# Changes to a minibinder against a bacterial TIR domain-containing protein

Target, a bacterial TIR domain-containing protein: MKPRKGVFLSHSTKDRKFVLSLARTLKGHRIPYWYSATHIAIARQWHDEIGKALKRCDWFLVVLTPDAVKSDWVKRELLFALSDNRYNKRIIPLLLKNCNYSDISWTLPSFQFVDFRNDIEAGFCRLFRLWGIVFKPAPKNLRRKKQKKRGQSR

Starting minibinder: SEAADVRKVLRQVRRANRRFLRRLKRAAKTGTDKEVLQVAMVFLSELNAILKKAAPSASGETKAWYIRLFRGLLRYILDLFFEVYRARAQ

In silico complex, binder last:
């Protein structure tokens, strides 16, 4: 079942390059996404801010890397999603790098992961297959022109 | 045995919960909001360590029960933390 409200992207700020690519890919398939801008939440606000963000989404993705394992913020976001019945069976771990992800949550080994470690496009293809969506890679260069003819190739 | 493993998990969870309640009571009385949050995070970390150790050797049914237990404990911790947080904010 594909996302209808949006996809929450839980990640370490140090994995920004991949997350921007993930966000572009979701946008190219008209899938709304959201992620927390910051680790700045004080104790009194983190519960409310994460809760509000999770109410806007119906899928939760967590990007698994060594940096994510060390992130208290990623751990908090995942634990909050795990406690929320709206995300039952709607949490997908994205394995980007080898890491001790059971240190984030002992429940993670029991999930069906999407493996991105050796082939990013294969990872996207599998992720979108879980949603029943045909993955369409972004055009990589080609000037689609166009033009045809126009030419230049000659 | 599996029953013995489950009893051990429950003993460990019970001990961790007693530490949590004691620390939470102390932090709520004299600590900062950051200290109250840290008490909850320490308990969550202890629960994760207990279940991370127990789950790999558990049957599928026992592992599913551990997941339900863990989710219930998460709600319990969050509810208590939120109640303490609201009480301090008045």
């Amino acid at each position: 079942m594909k996302p209808r409200k949006g996809v929450f992207l839980s990640h370490s700020t140090k994995d920004r390059k991949f997350v921007l690519s993930l966000a572009r890919t979701l946008k190219g398939h008209r899938i709304p996404y959201w992620y927390s801008a910051t680790h700045i939440a004080i104790a009194r606000q983190w519960h409310d801010e994460i809760g509000k963000a999770l109410k806007r989404c119906d899928w939760f993705l967590v990007v698994l890397t060594p940096d994510a394992v060390k992130s208290d913020w990623v751990k908090r976001e995942l634990l909050f999603a795990l406690s929320d019945n709206r995300y039952n069976k709607r949490i997908i771990p994205l394995l980007l790098k080898n890491c001790n992800y059971s240190d984030i949550s002992w429940t993670l080994p029991s999930f069906q992961f999407v493996d991105f470690r050796n082939d990013i496009e294969a990872g996207f293809c599998r992720l979108f297959r879980l949603w029943g969506i045909v993955f369409k890679p972004a055009p990589k260069n080609l000037r689609r022109k166009k033009q045809k003819k126009r030419g230049q190739s000659r | 045995s599996e029953a013995a493993d489950v009893r051990k998990v429950l003993r460990q969870v019970r001990r961790a919960n007693r530490r949590f309640l004691r620390r939470l009571k102390r932090a709520a009385k004299t600590g900062t909001d950051k200290e109250v949050l840290q008490v909850a995070m320490v308990f969550l970390s202890e629960l994760n360590a207990i279940l991370k150790k127990a789950a790999p050797s558990a049957s599928g049914e026992t592992k599913a029960w551990y997941i339900r237990l863990f989710r219930g404990l998460l709600r319990y911790i969050l509810d208590l933390f939120f109640e303490v947080y609201r009480a301090r904010a008045q």

All structures and binding effects here are computed rather than measured, so they may be mistaken.

## Design 1: N48->Y

Binder N48, on helix 2, hydrogen-bonds to the backbone of target S102 and W106 and rests against S105 and W106. What does tyrosine do in its place?

Prediction: The design ranks worse, and the starting sequence remains the reference. No reliable bound arrangement emerges. A bulky ring probably cannot reproduce the hydrogen bonds that the short amide makes close to the target backbone.

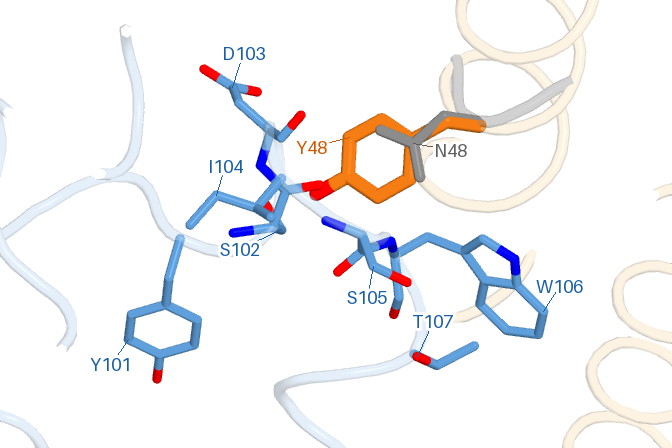
N48->Y is overlaid on the earlier pose near target S102, S105 and W106, with the old side chain gray, the new one orange and target residues blue. Each close-up shows one of several predicted models, with close polar atoms joined by dashes; some don't hold up in repeat predictions, and the text doesn't count them.

## Design 2: A55->V

Further along helix 2, binder A55 touches target W106. How does valine compare?

Prediction: This change is expected to hurt, so alanine stays. The binder's placement becomes uncertain, perhaps because the space beside the tryptophan fits a methyl group but not a branched side chain.

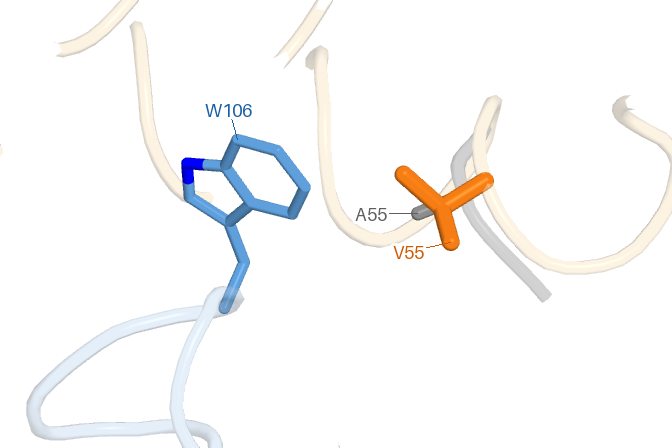
Binder A55->V is shown beside target W106.

## Design 3: F81->L

On helix 3, binder F81 lies against target W46. What follows when leucine replaces the ring?

Prediction: The modelled interaction gets stronger, and this design becomes the reference. L81 only grazes target W46. Elsewhere, binder K52 gains a hydrogen bond to target S102, while binder Y85 loses one to the backbone of target R44. The smaller residue may let the helices settle differently, but the contacts do not clearly explain the gain.

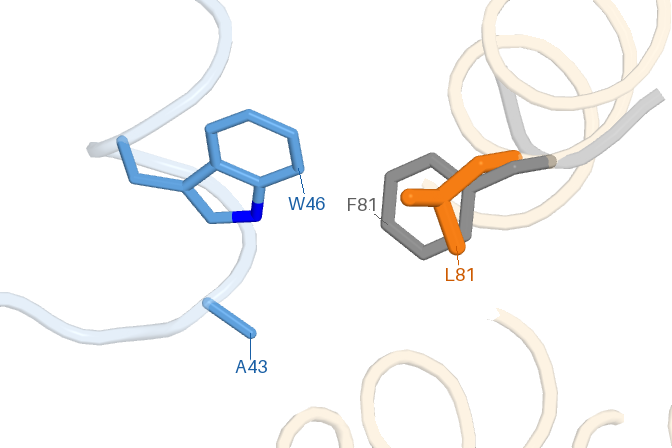
Binder F81->L appears with target A43 and W46.

## Design 4: L78->V and Y85->Q

Binder L78 contacts target W46 and F80, and binder Y85 contacts target R44. What happens when these helix 3 residues become valine and glutamine?

Prediction: The pair ranks better, and both changes enter the reference. V78 now meets target L79 and F80, while Q85 meets target H47. Smaller side chains may suit this stretch of the surface, although neither change can be credited separately.

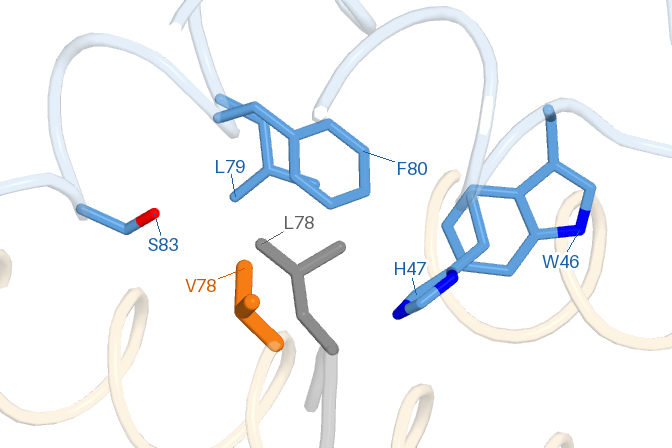
Binder L78->V is shown among target W46, H47, L79, F80 and S83.

## Design 5: L51->Y and Y66->V

Binder L51 on helix 2 and Y66 on helix 3 both touch target W106. How does the design fare with tyrosine at 51 and valine at 66?

Prediction: It ranks far worse, and neither change is kept. The model cannot place the binder with confidence. Burying a hydroxyl at 51 or removing the ring at 66 could disturb the packing around the tryptophan, but the two effects cannot be separated.

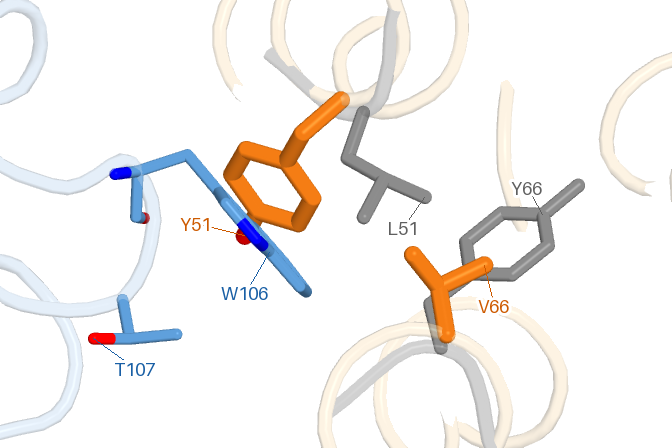
Binder L51->Y and Y66->V are overlaid on the earlier pose beside target W106 and T107.

## Design 6: F70->Y

Binder F70, on helix 3, sits against target W106 and T107. What is the effect of adding a hydroxyl to its ring?

Prediction: Tyrosine is expected to help and is carried forward. Y70 keeps both contacts and adds a hydrogen bond to target S105. The likely advantage is a ring that preserves the packing while offering a polar tip to a partly polar loop.

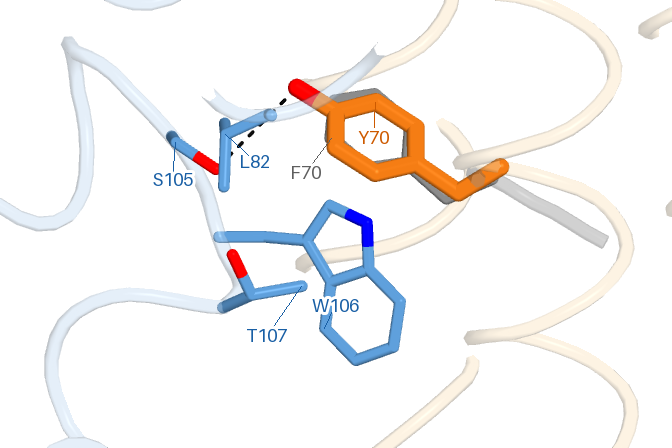
Binder F70->Y is drawn with target L82, S105, W106 and T107.

## Design 7: L51->F

Binder L51 presses on target W106 from helix 2. What if it becomes phenylalanine, with binder Y66 left in place?

Prediction: A stronger modelled interaction makes this the new reference. F51 still touches target W106, and its broad, nonpolar ring may cover the tryptophan more fully. Binder Y70 loses its hydrogen bond to target S105, so that bond appears dispensable. The result also suggests that a ring at 51 was not in itself the problem in design 5.

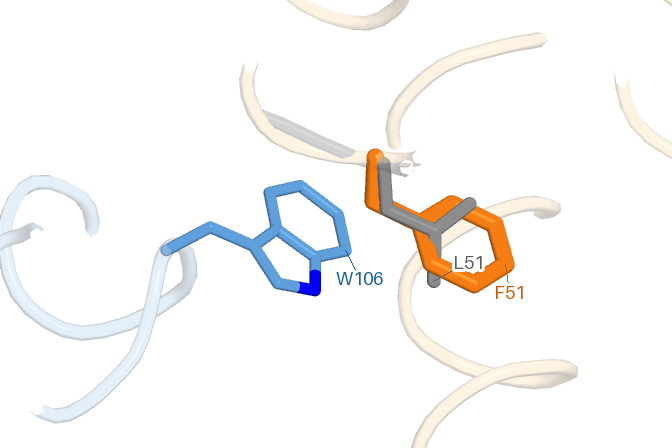
Binder L51->F is shown next to target W106.

## Design 8: L74->Y

Binder L74, midway along helix 3, contacts L79, L82 and S83 on a target helix. How does tyrosine fare here?

Prediction: The modelled interaction gets much weaker, leaving the reference as it is. Y74 touches the same target residues, and binder V78 gains a contact with target S83. These contacts do not explain the drop, though a large ring may sit awkwardly between the helices.

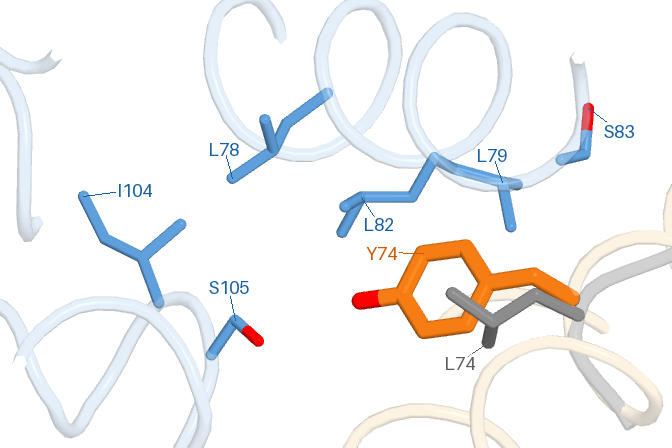
Binder L74->Y appears near target L79, L82 and S83.

## Design 9: Q38->E

Binder Q38, on helix 2, has no consistent contact with the target. Does a negative charge here matter?

Prediction: The ranking is essentially unchanged, and the reference keeps glutamine. E38 also finds no lasting partner, so the position probably lies too far out for this charge to contribute.

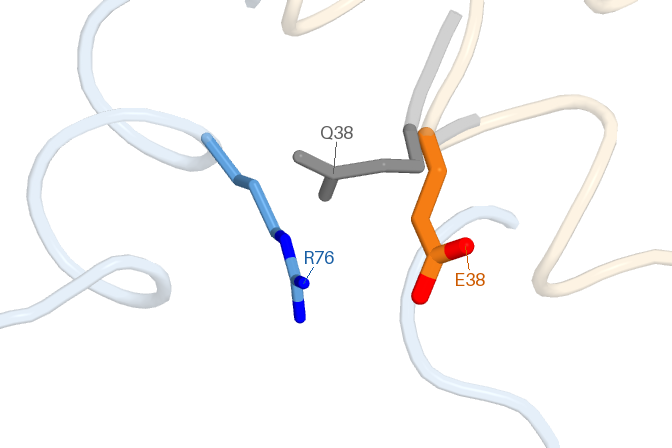
Binder Q38->E is drawn with target R76.

## Design 10: L74->N

Binder L74 lies against target L79, L82 and S83. What happens with asparagine, which is similarly shaped but polar and somewhat smaller?

Prediction: This design ranks better and takes over as the reference. N74 keeps the same neighbors, while binder R71, I77 and V78 gain contacts with target L82, L79 and S83, respectively. A compact residue may let the helices draw closer, which would also fit the result with tyrosine. No hydrogen bond from N74 to the target is seen.

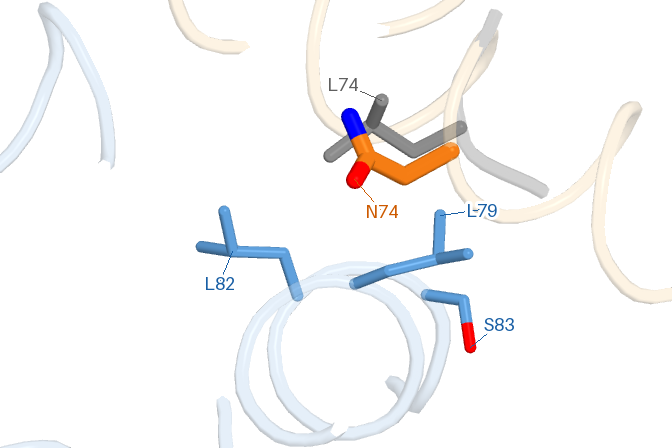
Binder L74->N is shown with target L79, L82 and S83.

## Design 11: Q85->H

Near the end of helix 3, binder Q85 now both touches and hydrogen-bonds to target H47. How does histidine compare?

Prediction: The two designs rank about level, so Q85 stays. H85 rests against target H47 without the hydrogen bond. Either contact between the rings compensates, or the bond contributes little.

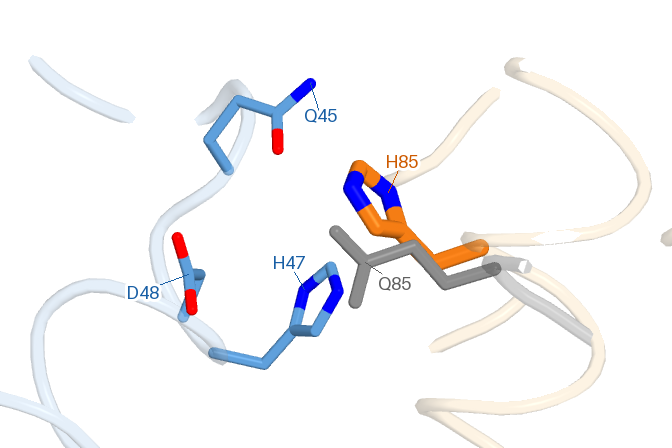
Binder Q85->H appears beside target Q45, H47 and D48.

## Design 12: N48->Q

Binder N48 hydrogen-bonds to the target backbone at S102 and W106 and touches S105 and W106. What does the same amide do on a side chain one carbon longer?

Prediction: Glutamine is expected to hurt and is not adopted. Q48 keeps the same hydrogen bonds and neighbors, so the contacts offer no explanation. Fitting a longer, more flexible chain into the same space may carry a cost.

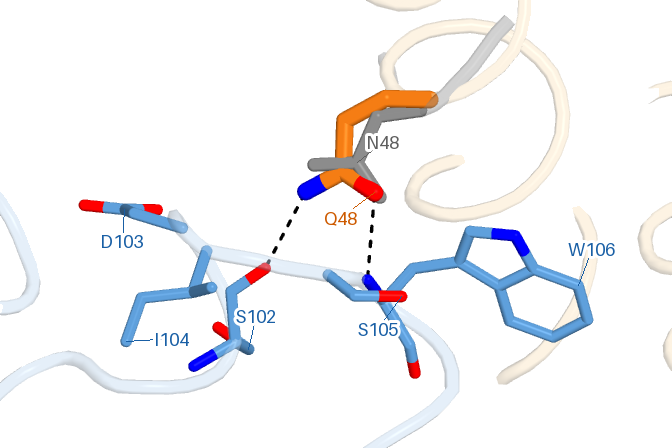
Binder N48->Q is shown along target S102 through W106.

## Design 13: M41->E

Binder M41, on helix 2, lies against target K75 and R76. What comes of placing glutamate beside these positive residues?

Prediction: The modelled interaction gets weaker, and methionine is retained. E41 forms a salt bridge with target R76 but also sits near the negative target D72. Repulsion and the loss of nonpolar packing probably outweigh the new attraction.

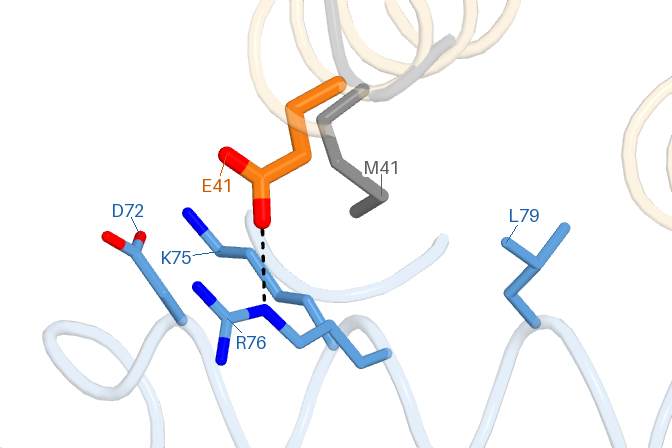
Binder M41->E is drawn among target D72, K75, R76 and L79.

## Design 14: V78->F

From helix 3, binder V78 contacts target L79, F80 and S83. How does an aromatic ring affect this patch?

Prediction: With phenylalanine the design ranks far worse, so valine remains. F78 touches target L79 and F80 but no longer S83. Binder R71 loses target L82, and binder N74 loses target L79 and L82, although binder N48 gains a hydrogen bond to the backbone of target D103. The ring seems to wedge the helices apart.

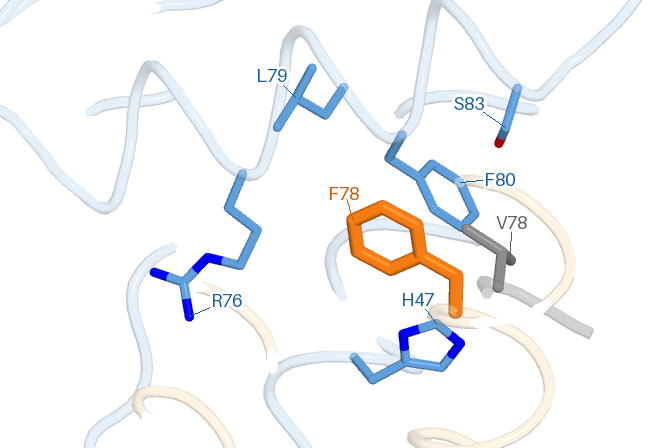
Binder V78->F appears with target H47, R76, L79, F80 and S83.

## Design 15: N48->K

Binder N48 sits against target S105 and W106, with hydrogen bonds to the backbone of S102 and W106. What if lysine takes its place?

Prediction: The change is expected to hurt greatly, and the reference keeps asparagine. No dependable model of the complex results. Lysine is long, charged and unable to accept a hydrogen bond with its side chain. Together with tyrosine and glutamine, it suggests that this site favors a short, neutral amide.

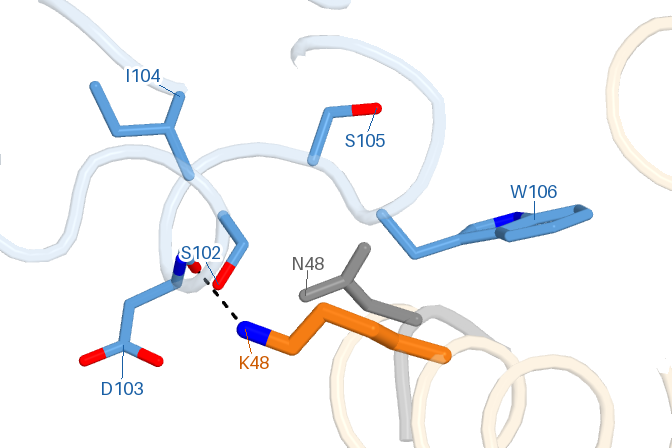
Binder N48->K is shown beside target S102 through W106.

## The final design

Design 10 is the best overall and ranks far better than the start. It carries L51->F, F70->Y, L74->N, L78->V, F81->L and Y85->Q, and its interface is predicted with confidence.

Final sequence: SEAADVRKVLRQVRRANRRFLRRLKRAAKTGTDKEVLQVAMVFLSELNAIFKKAAPSASGETKAWYIRLYRGLNRYIVDLLFEVQRARAQ

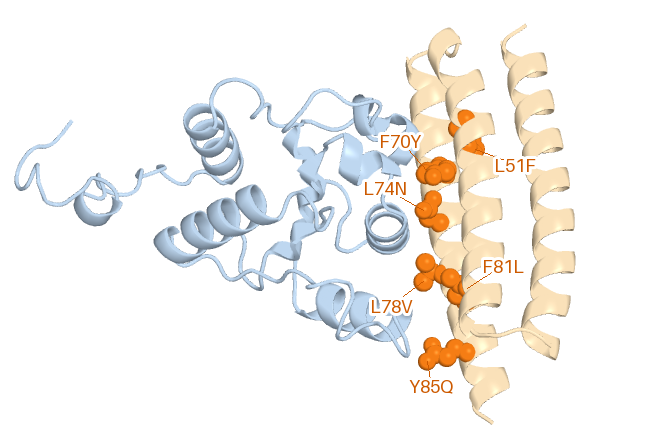
The final complex shows the target in pale blue and the binder in pale orange, with side chains that differ from the start as orange spheres.

## What this target wants from a binder

The predictions favor a close fit around target W106, supplied by binder F51, K52, A55, Y66, I67 and Y70. They prefer phenylalanine at 51, tyrosine at 70 and the small alanine at 55. Binder N48 hydrogen-bonds to the nearby target backbone and outranks every replacement tried, while binder K52 adds a salt bridge to target D103.

Along the target helix bearing L79, F80, L82 and S83, compact binder residues are favored: asparagine at 74 and valine at 78. Toward target W46 and H47, leucine ranks above phenylalanine at binder 81, and glutamine and histidine serve about equally at 85. Binder 41 does better with nonpolar methionine than with glutamate, despite its positive neighbors on the target.

The predictions argue against large rings at binder 74 and 78, longer side chains at 48, branching at 55, a negative charge at 41, and L51->Y combined with Y66->V.